The surface this binder covers combines helices, which carry leucines and a valine among charged residues, with a long N-terminal loop rich in arginine and proline. It belongs to a response regulator transcription factor from Actinomyces, and the binder is a nanobody (VHH).

Target sequence: MTLAPRSVSAPWRRPGRPRPGSARRELDVIAAAAEGLTTEEIATRLYISTSTVKTHLHSAQDRVGARNRVHLAVLAERAGLLG

Starting nanobody: QVQLVETGGGLVQPGGSLRLSCTASGFTFSDNSMNWVRQAPGKGLEWLSGISAGTGRTYYADSVKGRFTISRDNAKNTLYLQMNSLQPDDTAVYFCAKGALLYDYDGNYILAEYYWGQGTQVTVSS

In silico complex, binder last:
């Protein structure tokens, strides 16, 4: 039997320059989705259009490789990003 | 079982180029975002670049933006990193990683729930 080394590590952070605004808004949308809010409720809560909410969720899902917004929220929660 | 095998490392002079490859197995490669990370001697892991599964959108750390190019070939289950204008500070073991690229509230990149290969050594020296 040949076993290749394989590890699942806890999230790590690379200290870097802040990306204020864009990163914060994306996380606010993900956090609201993780609370079970609808697209319309998120838009109302964050004072943005429903189109902007969808763009944030679709962009984040694509980058992260999440199957849907529930999976995206789980990944963000497990990474300690939603408080 | 997830397996990632990196190849293409070696010794190169400053200003030189290398192309790294990573062959993946044990998961549906085309459904998964892929990343490159590196570890320089005596240092922690540094995320370098990512490429999404869906749109193929690419992401780069500032330290490599403009010099490195990530790409993938889903038909071959292979991830690539083209590295140009290499400098001694690029000396490291390079790993490909299957994982989720997130941002924190400060805008820092976080690679979550990742698997990585054994790595390939890149040495940049005159």
């Amino acid at each position: 039997m040949t076993l290749a080394p394989r590890s699942v590590s806890a999230p790590w952070r690379r200290p870097g320059r802040p990306r204020p605004g864009s990163a914060r808004r994306e996380l606010d949308v993900i956090a609201a989705a993780a609370e079970g809010l609808t697209t319309e409720e998120i838009a109302t809560r964050l004072y943005i259009s429903t189109s902007t909410v969808k763009t944030h969720l679709h962009s984040a899902q694509d980058r992260v490789g999440a199957r849907n917004r529930v999976h995206l929220a789980v990944l963000a929660e497990r990474a300690g990003l939603l408080g | 079982q997830v397996q990632l095998v990196e190849t293409g490392g070696g010794l190169v002079q400053p200003g030189g180029s290398l192309r790294l490859s990573c062959t993946a197995s044990g998961f549906t490669f085309s459904d998964n975002s892929m990343n490159w990370v590196r570890q320089a001697p005596g240092k922690g892991l540094e995320w370098l670049s990512g490429i999404s599964a869906g749109t193929g959108r690419t992401y780069y750390a500032d330290s490599v933006k403009g010099r490195f190019t990530i790409s993938r070939d889903n038909a071959k289950n292979t991830l690539y990193l083209q590295m140009n204008s290499l400098q001694p500070d690029d000396t490291a073991v390079y790993f490909c990683a299957k994982g989720a690229l997130l941002y924190d509230y400060d805008g820092n990149y976080i690679l979550a729930e990742y698997y990585w290969g054994q790595g390939t050594q890149v040495t940049v020296s005159s």

Residues are numbered sequentially along each chain, not by an antibody scheme. Every structure and every change in binding is predicted by computation, with no measurement to confirm it. Each step is compared with the reference, the best design up to that point.

What does I110A do to target engagement? It probably weakens it. In the binder's CDR3, Ile110 rests against target Pro11, Arg13 and Leu81. The alanine variant cannot be placed reliably, but a lone methyl group is presumably too small to fill that space. The starting design remains the reference.

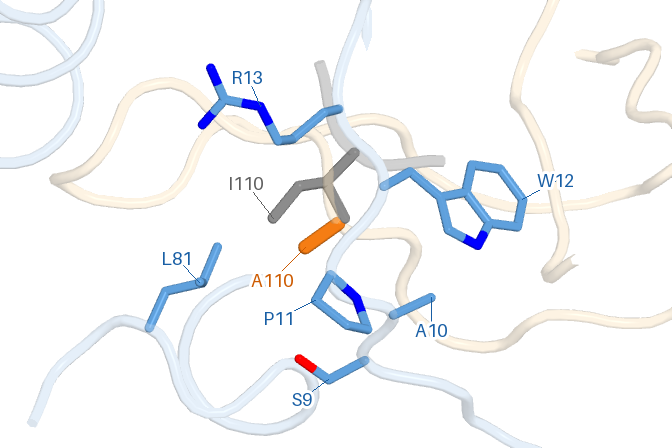
I110A is shown near target Pro11, Arg13 and Leu81, with the old side chain gray, the new one orange and target residues blue. In every panel, a dashed line is a polar contact in that particular model; the text goes by what most predictions agree on, which may be fewer bonds.

Briefly: N108Q and binding? It is predicted to impair it badly. Asn108 in CDR3 hydrogen-bonds to the backbone of target Gly16, while the variant's contacts are uncertain. Glutamine offers the same amide one carbon farther out, which suggests that reach matters here.

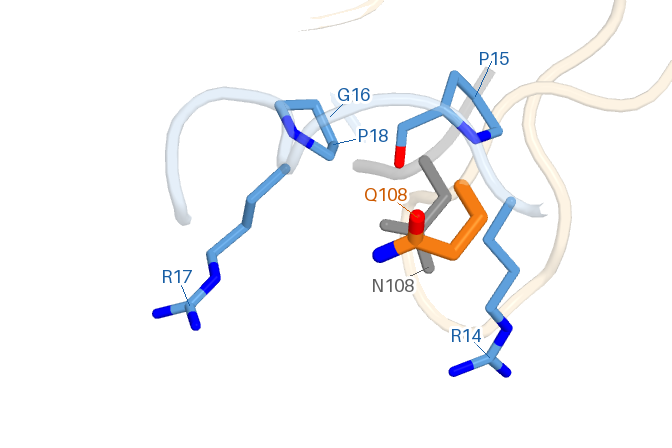
N108Q is shown beside target Pro15, Gly16 and Arg17.

Is D104E likely to strengthen binding? No, it probably weakens it greatly. Asp104 in CDR3 forms a salt bridge with target Arg13. Glutamate keeps the charge yet yields no dependable model of the complex, so the longer side chain may fit this loop poorly.

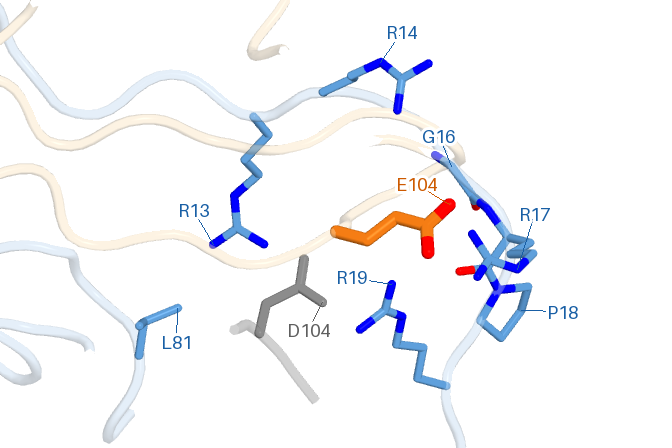
D104E is overlaid on the earlier design's pose, near target Arg13, Arg14 and Arg19.

What should we expect from I110Q? Probably much weaker engagement. A polar amide replaces the binder isoleucine lying against target Pro11, Arg13 and Leu81, and no clear binding arrangement emerges. Together with alanine, this points to a need for nonpolar bulk.

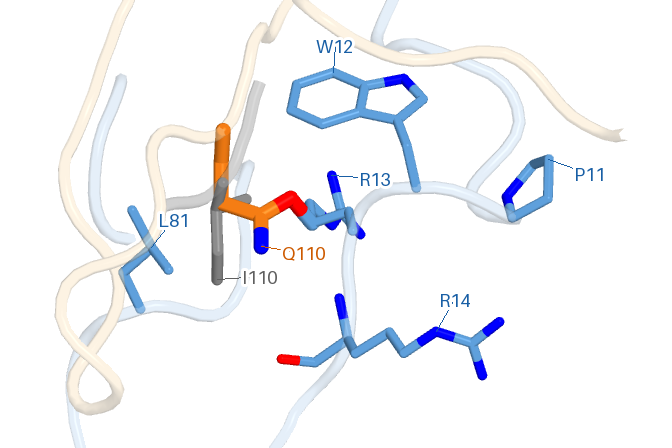
I110Q is shown with target Pro11, Arg13 and Leu81.

In short, S52N and binding? A large loss is predicted. Ser52 in CDR2 sits against target Asp62 and hydrogen-bonds to it. Asparagine can also donate hydrogen bonds, but may be too large for this close approach; its own position is unresolved.

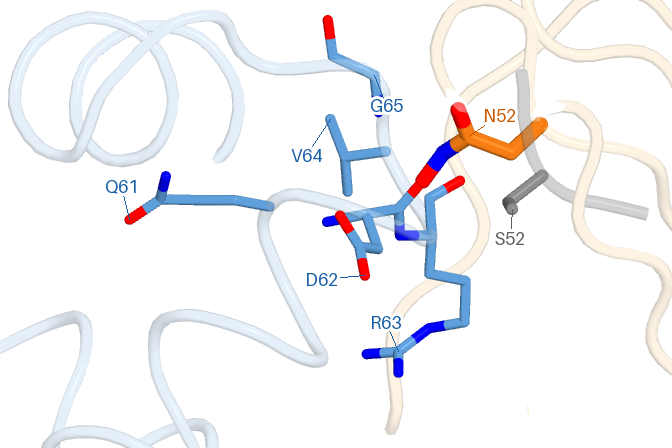
S52N is shown beside target Asp62 and Arg63.

Is Y109F likely to strengthen binding? No, it is probably neutral. Tyr109 in CDR3 only grazes target Trp12, Arg13, Arg14 and Arg19, whereas phenylalanine settles against target Gly16 and Pro18. The hydroxyl seems dispensable, but the new packing brings no evident gain, and the reference keeps tyrosine.

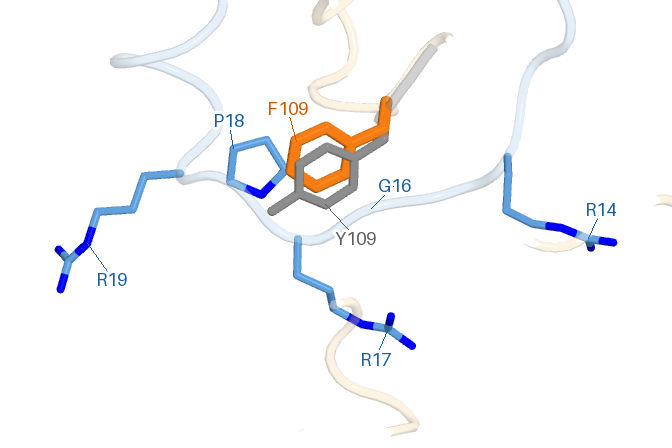
Y109F is shown with target Arg14, Gly16 and Pro18.

How does T55R affect target engagement? It probably weakens it sharply. Thr55 in CDR2 lies against target Asp62, hydrogen-bonding through both backbone and side chain. Arginine might seem a natural partner for aspartate, but the variant has no trustworthy placement. Opposite charge apparently cannot replace a short, well-positioned hydroxyl.

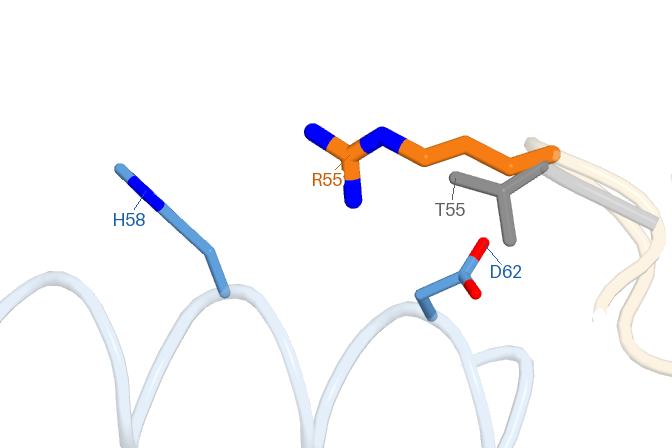
T55R is overlaid on the earlier design's pose, beside target His58 and Asp62.

Briefly, what of Y59K? It is expected to impair binding severely. The ring of CDR2 Tyr59 leans on target Arg63. Lysine removes that flat surface and could bring two positive charges together, although the model is too uncertain to show this.

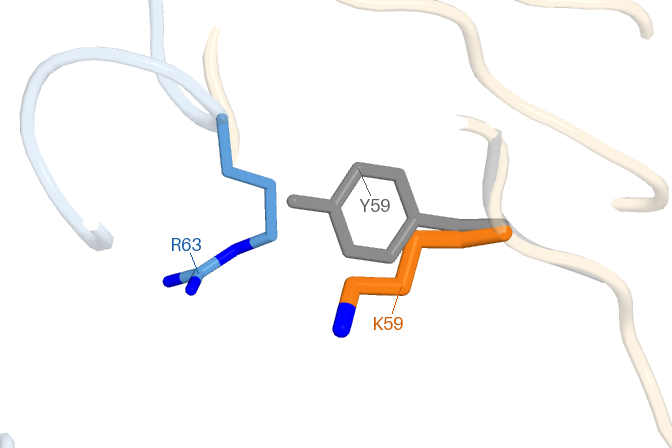
Y59K is overlaid on the earlier design's pose, beside target Arg63.

Is L111Y/Y114K likely to strengthen binding? No, it probably weakens it greatly. Both original CDR3 residues contact target Trp12, and Tyr114 also meets target Ser9. Neither replacement can be located with confidence. Tyrosine might crowd the tryptophan, or lysine might suit the arginine-rich loop poorly, but the pair does not separate these effects.

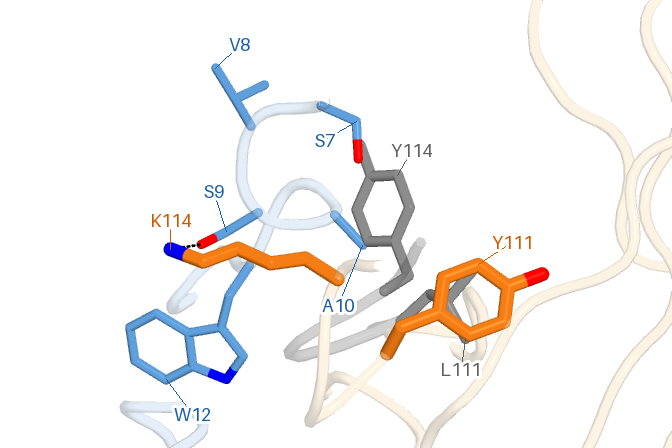
L111Y/Y114K is shown with target Val8, Ser9 and Trp12.

What is the consequence of Y114A for engagement? Probably stronger engagement. The binder gives up tyrosine's packing against target Ser9 and Trp12, and alanine merely brushes target Arg6, Ser7 and Val8. These contacts do not explain the gain, though a small residue may let the target's loop settle more comfortably. Y114A enters the reference.

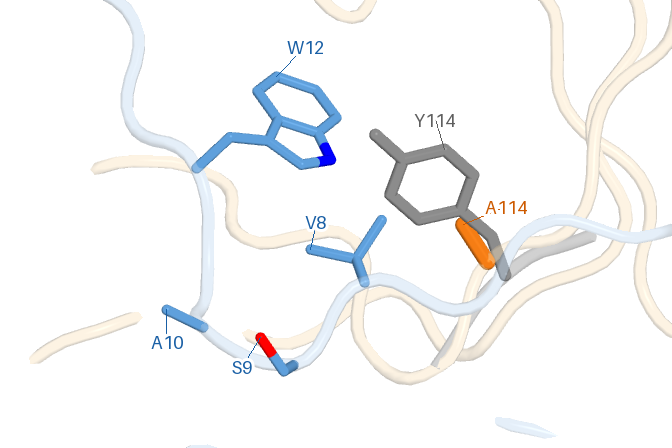
Y114A is shown beside target Ser9 and Trp12.

In brief, Y105F/Y109V and binding? The prediction is a severe loss. In the reference, CDR3 Tyr105 lies against target Arg24 and Leu27 and hydrogen-bonds to target Asp28, while its backbone bonds to Arg24. Binder Tyr109 now rests on target Arg14. The variant's arrangement is unclear. Losing the hydroxyl that reaches Asp28 is a plausible cause, but the valine may contribute, and neither substitution is kept.

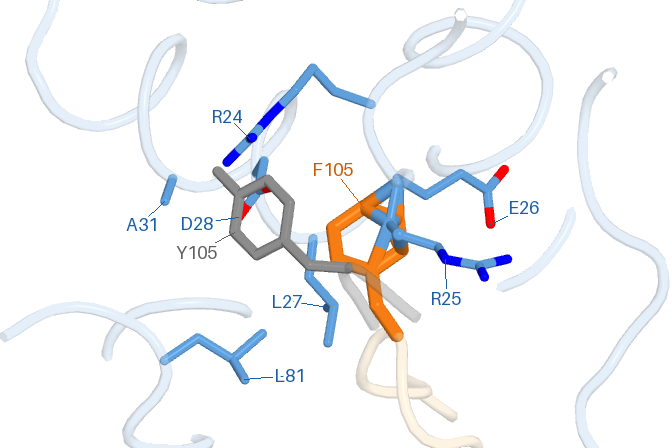
Y105F is shown with target Arg24, Leu27 and Asp28.

Is L101E/Y115F likely to strengthen binding? No, it probably makes it far weaker. In CDR3, Leu101 presses against target Arg63 and bonds to it through its own backbone, while Tyr115 meets target Pro5 and Arg6. No reliable contacts emerge for the replacements. Glutamate may pack less well than leucine along the arginine, though the lost tyrosine hydroxyl could also matter.

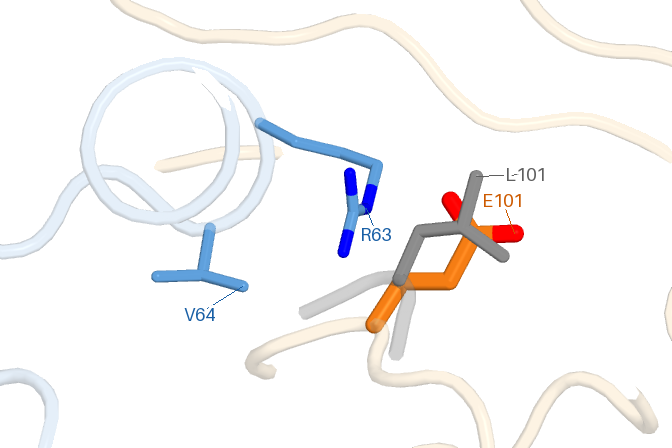
L101E is shown beside target Arg63 and Val64.

What does L111V mean for target engagement? Probably a much weaker hold. Binder Leu111 sits against target Trp12, and the valine variant finds no convincing fit. Valine is hydrophobic too, but shorter and branched nearer the backbone, so leucine's shape seems important. That would also agree with the earlier pair containing L111Y.

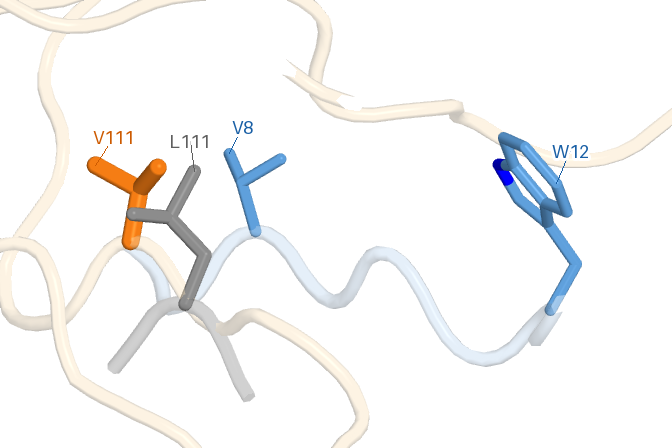
L111V is shown with target Val8 and Trp12.

Briefly: L102F and binding? It is predicted to improve it. Leu102 in CDR3 touches target Val64 and Leu81. Phenylalanine keeps both and also reaches target Leu72, Leu75 and Ala76. The larger ring appears to fill a hydrophobic hollow among the helices that leucine only partly occupies. L102F joins Y114A in the reference.

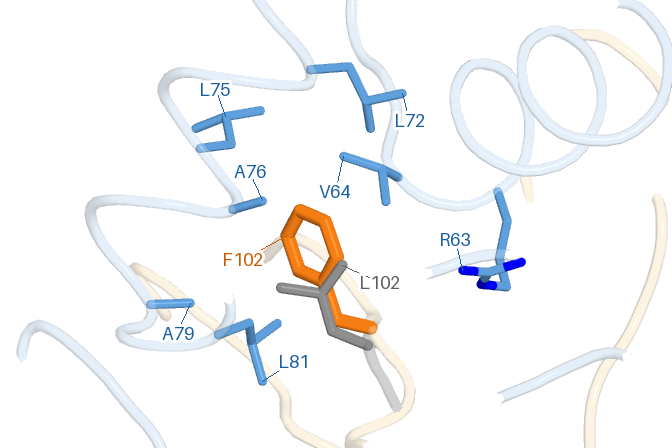
L102F is shown among target Val64, Leu72, Leu75, Ala76 and Leu81.

Is Y59L likely to strengthen binding? No, it probably weakens it. Leucine in CDR2 still contacts target Arg63, as tyrosine does. Elsewhere, the binder's own Asp62 gains packing and a hydrogen bond to the backbone of target Gly16, and binder Ala100 meets target Val64, so the contacts alone do not explain the loss. With the lysine result, it suggests that Arg63 prefers an aromatic face. Tyr59 stays.

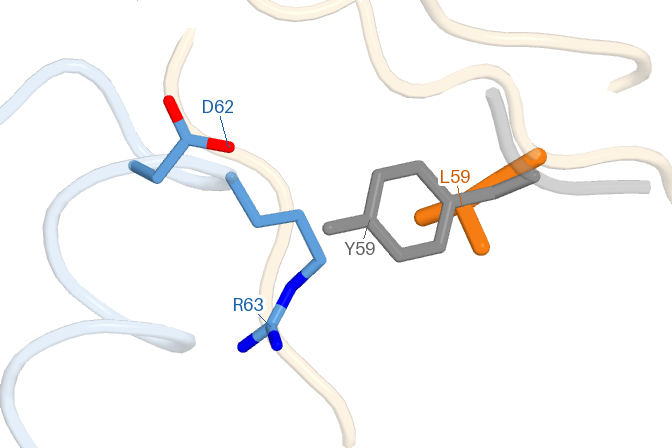
Y59L is shown beside target Asp62 and Arg63.

How does Y109P/Y115M change engagement? It probably strengthens it. In this reference, CDR3 Tyr109 shares a backbone-to-backbone hydrogen bond with target Ala10; proline loses it and only skims target Trp12. Binder Tyr115 lightly touches target Pro5 and Arg6, and methionine is similarly peripheral beside target Ser7. Binder Ala100 gains contact with target Val64, but it also does so with Y59L, so that is an incomplete explanation. Proline may steady CDR3, although neither substitution can be credited alone. Both are carried forward.

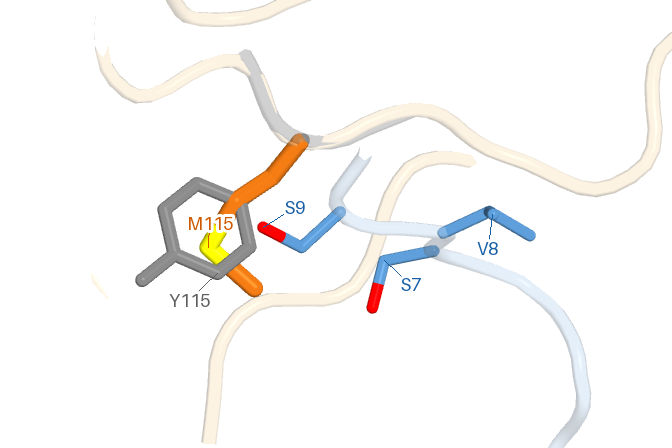
Y115M is shown near target Ser7, Val8 and Ser9, with the old binder overlaid on the new pose.

The best design overall carries L102F/Y109P/Y114A/Y115M. It is predicted to bind far better than the start, and its interface is modelled with confidence.

Final nanobody: QVQLVETGGGLVQPGGSLRLSCTASGFTFSDNSMNWVRQAPGKGLEWLSGISAGTGRTYYADSVKGRFTISRDNAKNTLYLQMNSLQPDDTAVYFCAKGALFYDYDGNPILAEAMWGQGTQVTVSS

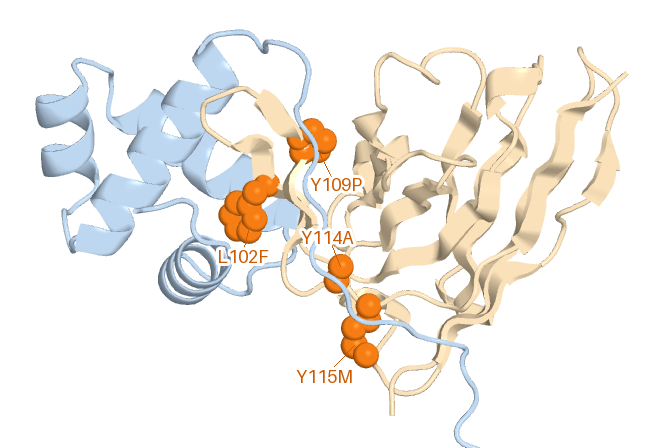
The whole final complex is shown with the target pale blue, the binder pale orange and the side chains that differ from the start as orange spheres.

What, then, does this target want from a binder? On the helices, the predictions favor phenylalanine at binder position 102 for the hydrophobic hollow, and Tyr105 against target Arg24, Leu27 and Asp28. They favor small hydroxyl residues, Ser52 and Thr55, at target Asp62, with aromatic Tyr59 joining Leu101 and Tyr103 around target Arg63.

Along the target's loop, they favor the binder's short amide Asn108 and nonpolar Ile110. Binder Asp104 and Leu111 also seem worth keeping, although neither is a main contact in the final model. Framework Leu45, Trp47 and Trp116 meet target Trp12, and binder Glu46 and Glu113 pair with target Arg14 and Arg78 respectively, but these positions are untested.

At the binder's edge, the predictions favor alanine at 114 and the combination of Pro109 with Met115 over the original tyrosines. They argue against positive charge at 55 or 59, a small or polar residue at 110, and even modest changes in side-chain length at 52, 104, 108 or 111.